Mutating a minibinder against a PRD domain protein

The chemical problem at this site is to cover a greasy helical patch while also satisfying the polar groups and charges of both signs around it. The target is a PRD domain protein from Anaerotruncus colihominis, possibly a single domain of it, and the binder is a helical chain of 63 residues. All structures and binding effects here are computed, and none has been tested by experiment.

Target sequence: MTTLDRVKNVEEKMELTPELSASVEKHVPALLEDLEREGVAFDENSGIGFISHAINLVKRLESGEKVNDLGEDVLSQLEKDALNASRKVLEPIEKAYGITLDHSELALVTIHVQAAMMKMKKA

Starting binder: MSEAEKLLEILFDKIREKGYTAKDISEDLFSTLIFLLEETGVDPSDPDDELDERLGDAVKKKV

Predicted complex (target, then binder):
């Protein structure tokens, strides 16, 4: 199953417009592939969770909606390796939309990444 | 304490600190909480009762 196929399987549950699906399929498989290059792999269940989050991130970038403010200090409570991987893989989507994701968006992505990294260390 | 439990505590602490209620929680913050709960199997020890009920109901539906 390809990375794109994993993303499409999650999209089927979310009823996206054709325009949003095109944006998702441009950006979300690339996020997963970039994370794999950073050494981060998601299992089936954690992958569904991350892909769902990433699809909603694209949706928010296009709508202008924001997630709850978690306070800037939330980032200091996250693992540095997970945060660094997240910043790196988010750069292309930030450039595509001409924005910098706020600390709350970065934190939620990092939480998914950190959980995946810790599961890999246990294996 | 598992990694998912640590992350869950971080999020609940921020929700409590900010005073967010169940109706204030964005879908993505809510789904991140569900993800972490599924990873741990731990009952949320709560910023509020209504959020605990919503999280519990959502976890049951995700069988």
């Amino acid at each position: 199953m390809t990375t794109l196929d994993r993303v499409k399987n999650v999209e089927e549950k979310m009823e996206l417009t054709p325009e949003l699906s095109a944006s998702v399929e441009k950006h979300v498989p690339a996020l997963l592939e970039d994370l794999e290059r950073e050494g981060v792999a998601f299992d089936e269940n954690s992958g569904i969770g991350f892909i769902s989050h990433a699809i909603n991130l694209v949706k928010r970038l296009e709508s202008g909606e924001k997630v709850n403010d978690l306070g800037e200090d939330v980032l200091s409570q996250l693992e540095k390796d997970a945060l660094n991987a997240s910043r790196k893989v988010l750069e292309p989507i930030e450039k595509a939309y001409g924005i910098t994701l706020d600390h709350s968006e970065l934190a939620l992505v990092t939480i998914h990444v950190q959980a995946a990294m810790m599961k890999m260390k246990k294996a | 304490m598992s990694e998912a439990e640590k992350l869950l505590e971080i999020l609940f602490d921020k929700i409590r600190e900010k005073g967010y209620t169940a109706k204030d929680i964005s879908e993505d913050l809510f789904s991140t909480l569900i993800f972490l709960l599924e990873e741990t199997g731990v009952d949320p020890s709560d910023p509020d009762d209504e959020l605990d009920e919503r999280l519990g109901d959502a976890v049951k539906k995700k069988v």

The target's patch includes Leu108, Ile111, Ala115 and Met118. Around it lie the basic Arg60 and Lys119, the acidic Asp73, and a loop bearing Asn68 and Asp69. The binder meets this surface with its first two helices and the loop between them. Every mutation is made in the binder, on the current lead, which is initially the starting design.

Mutant 1. Glu3 to Gln, Lys18 to Arg, Asp28 to Arg and Phe35 to Leu give a large loss in predicted affinity. No reliable pose emerges, so only the old contacts offer clues. Asp28, in helix 2, forms a salt bridge with target Arg60, and arginine would turn that attraction into repulsion. Reducing Phe35, which lies against target Ser46, His112 and Ala115, may add to the cost.

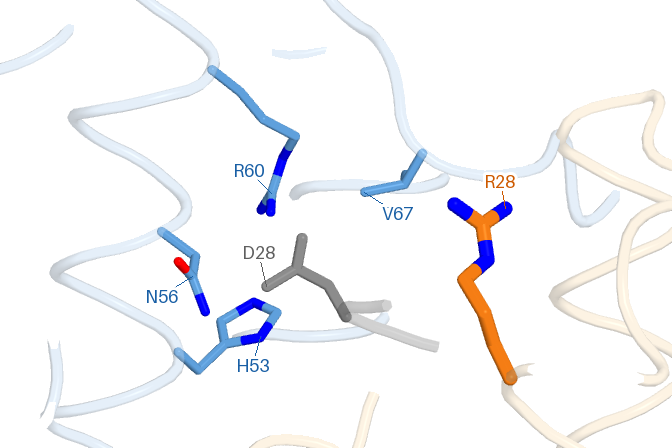
Asp28 to Arg, overlaid on the earlier pose near target His53, Asn56 and Arg60, with the old side chain gray, the new one orange and target residues blue. In every panel, a dashed line is a polar contact in that particular model; the description keeps to bonds found in a majority of the models.

Mutant 2. Per the model, binding moves upward after Ile25 to Leu and Asp48 to Glu. Loop residue 25 only grazes target Asn68 in either form, and residue 48, in helix 3, has no lasting target contact. Elsewhere, binder Asp28 gains a hydrogen bond to target His53, while Tyr20, Thr32 and Phe35 lose some packing. The benefit may come from an indirect shift in fit. This becomes the current lead.

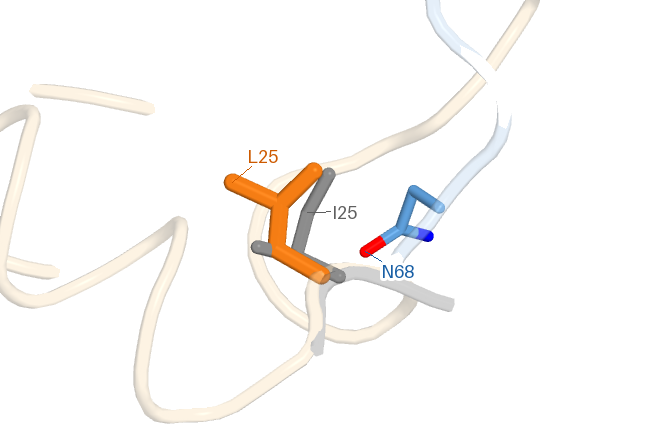
Ile25 to Leu beside target Asn68.

Mutant 3. Against the current lead, Glu3 to Asp, Ile15 to Leu, Tyr20 to Arg and Asp28 to Leu likely lose heavily on binding. The model cannot place this mutant reliably. Leucine can supply neither Asp28's salt bridge to target Arg60 nor its hydrogen bond to His53. Loop residue Tyr20's hold on target Asn68 and Asp69 is also at risk.

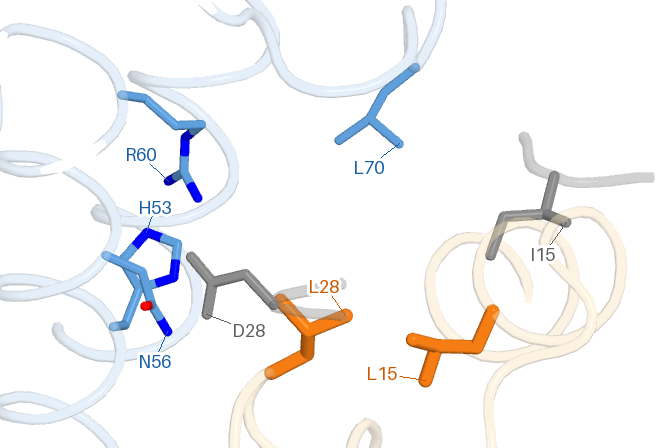
Asp28 to Leu and Ile15 to Leu, with target His53, Asn56, Arg60 and Leu70.

Mutant 4. In silico, affinity declines steeply with Asp28 to Asn, Phe35 to Asp and Glu38 to Gln, and the pose is uncertain. Asparagine keeps the size of Asp28 but lacks the charge that pairs with target Arg60. Asp35 puts a carboxylate where an aromatic ring meets target Ser46. Both are likelier causes than the change at Glu38, which has no stable target contact.

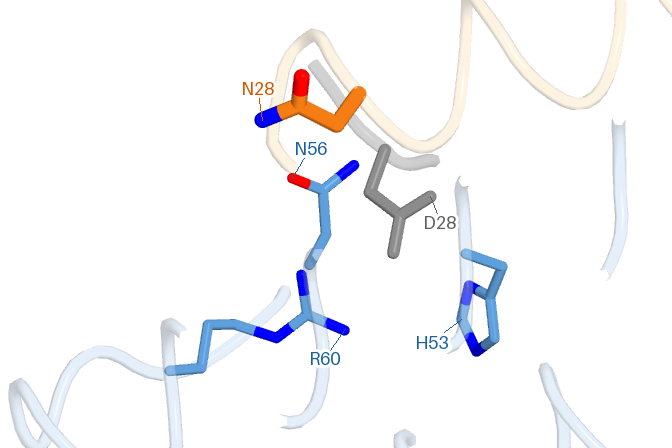
Asp28 to Asn, overlaid on the earlier pose near target His53, Asn56 and Arg60.

Mutant 5. What Leu7 to Ala, Leu25 to Ile and Glu39 to Tyr do to predicted binding is reduce it. Leu7, in helix 1, covers target Ile111, Gln114 and Ala115, whereas alanine merely brushes the first two. Tyr39 gives up a salt bridge to target Lys119 for a hydrogen bond to Ser46 and wider packing, and Ile25 rests on target Asn68. These additions apparently do not repay the lost burial and charge pairing.

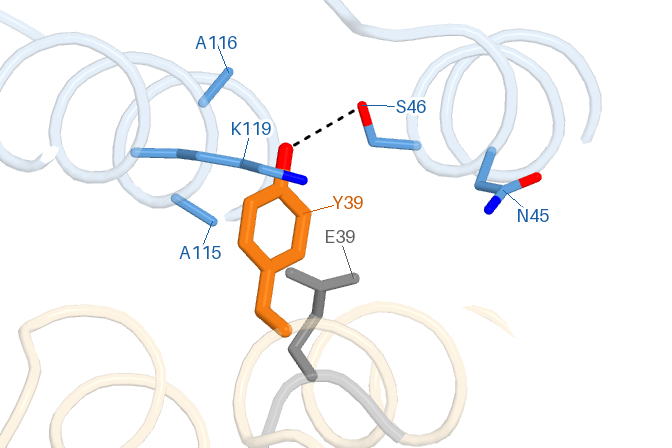
Glu39 to Tyr among target Ser46, Ala115 and Lys119.

Mutant 6. With Tyr20 to Trp, Ser26 to Asp, Thr40 to Ala and Lys61 to Glu, the modeled interaction is roughly preserved. In the loop, Asp26 adds packing on target Val67, while Trp20 loses the hydrogen bond to target Asp69's backbone. Binder Lys18 also trades its salt bridge with Asp69 for a bond to that backbone. Residues 40 and 61 stay off the interface. Gains and losses may cancel, and the current lead stays.

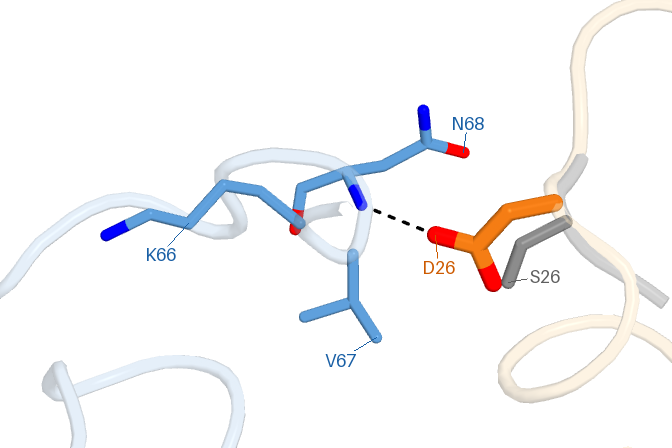
Ser26 to Asp alongside target Lys66, Val67 and Asn68.

Mutant 7. Ser26 to Asp, Ser31 to Asn and Thr40 to Ala give a gain in predicted affinity. Here Asp26 forms a salt bridge with target Arg60 and packs on Val67, while its backbone still bonds to Asn68. Residues 31 and 40 make no persistent target contact. A further carboxylate at Arg60, a pairing absent in mutant 6, is the plausible reason, though it is not isolated. All three mutations pass into the current lead.

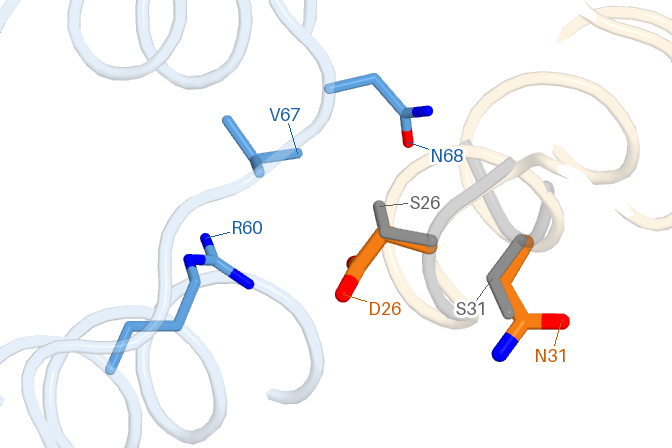
Ser26 to Asp and Ser31 to Asn, with target Arg60, Val67 and Asn68.

Mutant 8. Per the model, Ile10 to Leu, Tyr20 to His, Asp28 to Asn and Glu39 to Phe move binding downward. Asn28 hydrogen-bonds to target Arg60 but loses the salt bridge and the His53 bond. His20 lets go of the target loop, and the salt bridges of binder residues 18 and 39 disappear. Leu10 adds packing on target Val74, and Phe39 on Ser46, Ala115 and Ala116, which seems a poor exchange for the polar contacts.

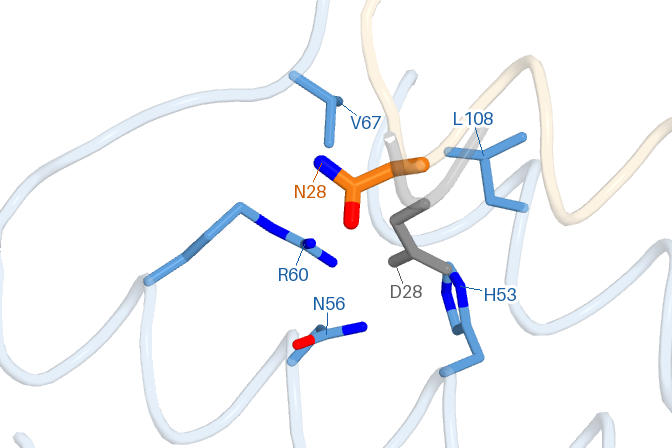
Asp28 to Asn near target His53, Asn56, Arg60 and Val67.

Mutant 9. Against the current lead, Asp26 to Met and Thr32 to Ser likely lose by a wide margin on binding. Met26 lies along target Glu65, Lys66 and Val67 but cannot pair with Arg60. Thr32, in helix 2, packs against and hydrogen-bonds to target His112, whereas serine, lacking the methyl group, makes only glancing contact. Either loss could be responsible.

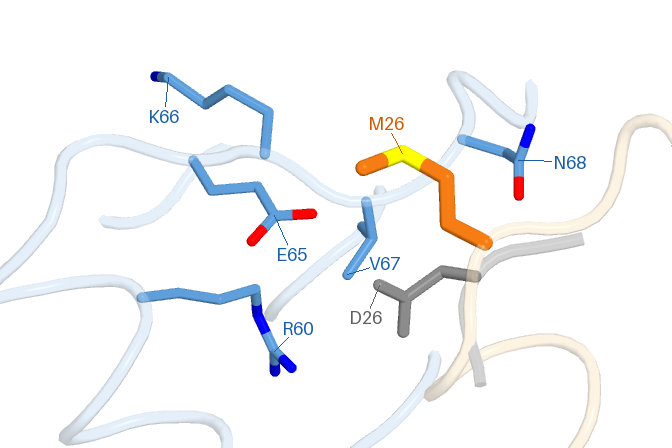
Asp26 to Met with target Arg60, Glu65, Lys66 and Val67.

Mutant 10. In silico, affinity improves with Glu3 to Val, Leu8 to Ala, Asp43 to Lys and Lys62 to Gln. Val3, early in helix 1, gives up a hydrogen bond to target Gln114 but keeps contact with Met118, a nonpolar neighbor that may suit valine better than glutamate. The other three positions stay clear of the target, while binder Leu11 gains packing on target Leu108. The credit cannot be divided, and all four join the current lead.

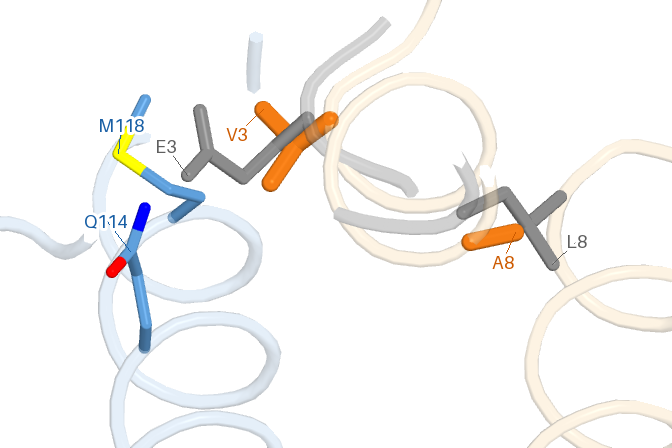
Glu3 to Val and Leu8 to Ala, with target Gln114 and Met118.

Mutant 11. The computed effect of Val3 to Ala, Ile15 to Tyr and Tyr20 to Asn is to reduce binding. Ala3 still meets target Met118, and Tyr15 gains packing on target Asn68 and Leu70. Asn20, however, loses its hold on that loop, and the links from binder Lys18 to target Asp69's charge and from binder Asp24 to target Asn68 also go. A looser grip on the loop is a reasonable explanation.

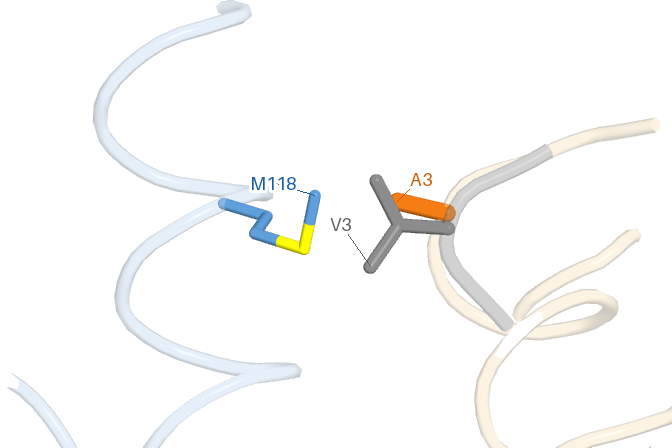
Val3 to Ala against target Met118.

Mutant 12. With Leu7 to Ser, Tyr20 to Phe, Asp28 to Tyr and Leu29 to Ala, the modeled interaction is greatly weakened, and no dependable pose remains. Serine would offer little cover for target Ile111, and alanine would shorten Leu29's reach toward target Asn68. Tyr28 substitutes a bulky neutral ring for the carboxylate at target Arg60. Several contacts probably suffer together.

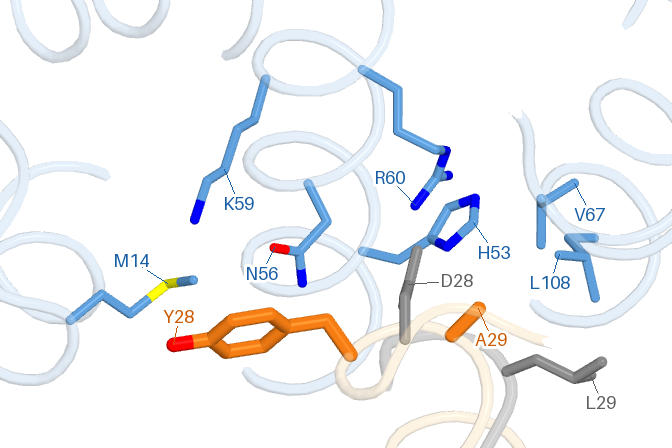
Asp28 to Tyr and Leu29 to Ala, overlaid on the earlier pose near target His53, Arg60, Val67 and Leu108.

Mutant 13. Asp26 to Ser, Glu27 to Pro, Asp28 to Ala and Glu50 to Val bring a large loss in predicted affinity. The binder's position is unresolved, but both acidic partners of target Arg60 are gone. Glu27 and Glu50 have no regular target contact, so any cost there would more likely involve the shape or stability of helices 2 and 3.

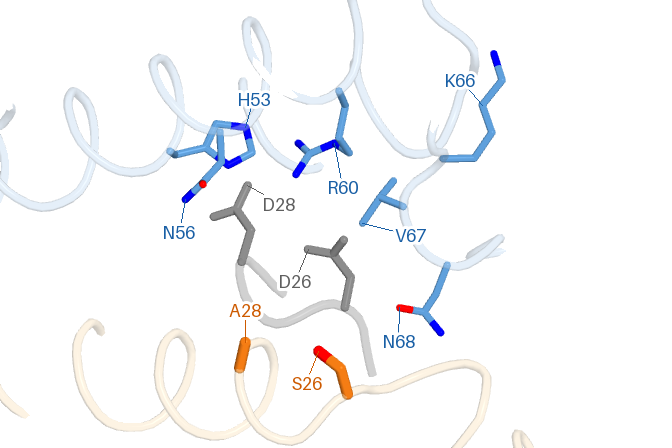
Asp28 to Ala and Asp26 to Ser, overlaid on the earlier pose near target His53, Arg60 and Asn68.

Mutant 14. Per the model, binding moves sharply downward after Val3 to Phe, Lys14 to Arg, Asp28 to Asn and Leu29 to Gly. There is no trustworthy pose. Asn28 also appears in the milder loss of mutant 8, so the other mutations probably contribute. Glycine removes Leu29's packing on target Asn68 and may loosen helix 2, while Arg14 retains the charge that faces target Asp73.

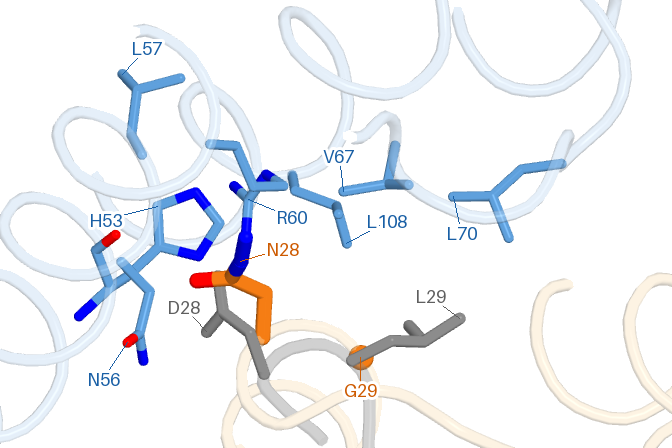
Asp28 to Asn and Leu29 to Gly, with target His53, Arg60, Val67 and Leu70.

Mutant 15. Against the current lead, Tyr20 to Trp and Glu50 to Val likely lose a great deal of binding. Trp20 packs on target Asn68 and Asp69 but drops the backbone hydrogen bond, and binder Lys18 loses its salt bridge to Asp69. Mutant 6 has these same losses yet ties, so the contacts do not explain the size of this drop. Val50, away from the target, might destabilize helix 3, since valine is a poor helix former.

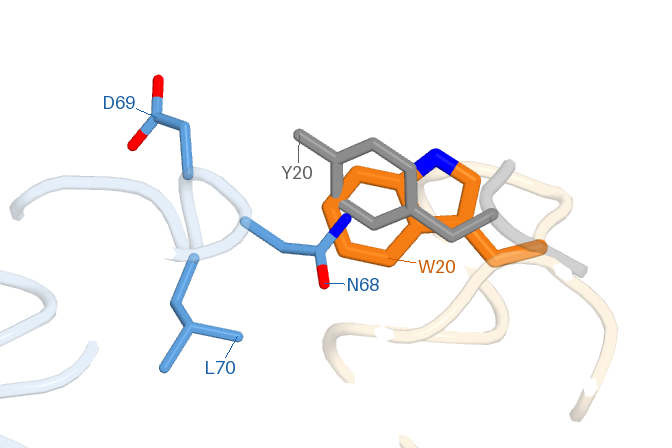
Tyr20 to Trp beside target Asn68, Asp69 and Leu70.

Mutant 16. In silico, affinity falls far below the current lead with Leu11 to Met, Leu25 to Thr, Asp26 to Tyr and Leu36 to Met. No convincing complex forms in the model. Tyr26 cannot make the salt bridge to target Arg60. Leu11 and Leu36 both press on target Ile111, and the more flexible methionines may fit there less snugly.

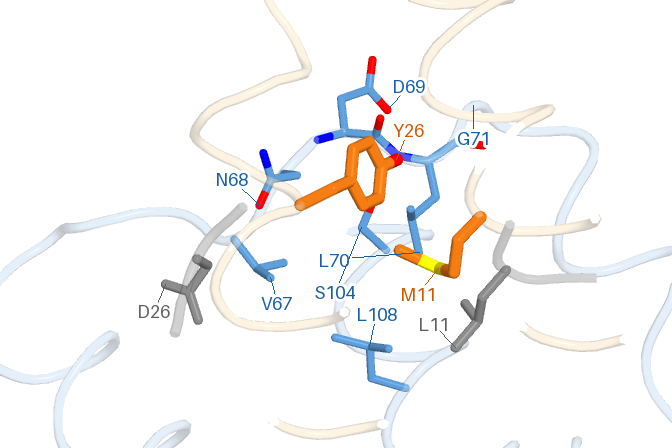
Asp26 to Tyr and Leu11 to Met, overlaid on the earlier pose near target Val67, Asn68, Leu70 and Leu108.

Mutant 17. What Leu7 to Ala, Lys14 to Ala, Asp26 to Ser and Leu29 to Phe do to predicted binding is reduce it greatly. Ala7 keeps target Ile111 but loses Gln114 and Ala115. Ala14, in helix 1, and Ser26 forfeit the salt bridges to target Asp73 and Arg60, respectively. Phe29 extends to target Leu70 and Leu108, but again extra packing seems unable to compensate.

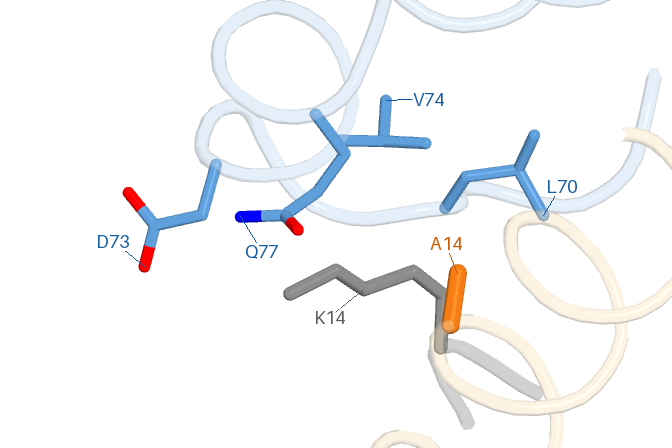
Lys14 to Ala with target Leu70, Asp73, Val74 and Gln77.

Mutant 18. With Lys14 to Tyr, Asp28 to Met, Phe35 to Gln and Glu39 to Asp, the modeled interaction is severely weakened and the pose is unreliable. Tyr14 and Met28 lack the charges that pair with target Asp73 and Arg60. Gln35 removes the ring from target Ser46 and His112, and the shorter Asp39 may fall short of target Lys119.

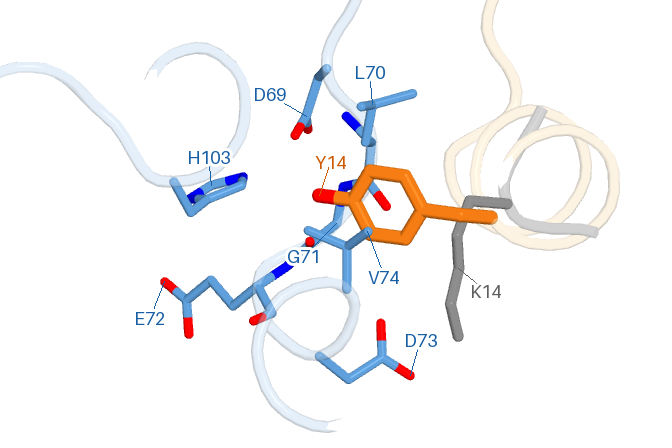
Lys14 to Tyr, overlaid on the earlier pose near target Leu70, Asp73 and Val74.

The best design overall is mutant 10, which also inherits the mutations of mutants 2 and 7. Its interface is modeled with confidence, and it is predicted to bind far better than the starting design.

Final binder: MSVAEKLAEILFDKIREKGYTAKDLDEDLFNTLIFLLEEAGVKPSDPEDELDERLGDAVKKQV

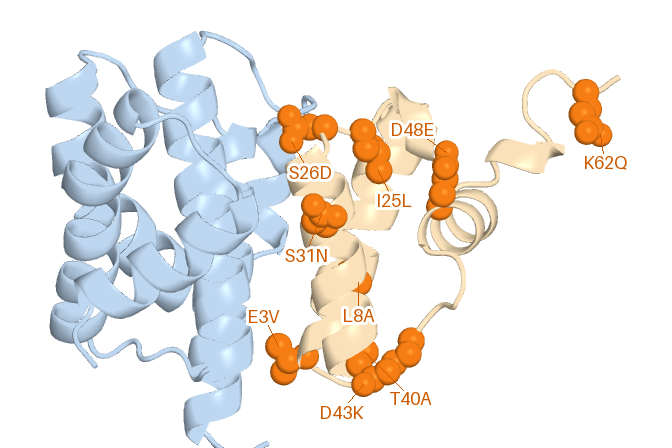
The final complex, with the target pale blue, the binder pale orange and side chains that differ from the start as orange spheres.

The predictions favor a nonpolar center ringed by matched charges, although no mutation is tested alone. Binder Leu7, Leu11 and Leu36 cover target Ile111, with Val3 on Met118 and Thr32 and Phe35 on His112. Target Arg60 is best served by aspartates at binder positions 26 and 28, and every mutant that replaces Asp28 fares worse. Binder Lys14 and Lys18 answer target Asp73 and Asp69, Glu39 answers target Lys119, and Tyr20 and Leu29 hold the target loop at Asn68. The predictions argue against neutralizing or reversing these charges, shrinking Leu7, putting smaller polar residues at position 20, and trading salt bridges for extra hydrophobic bulk.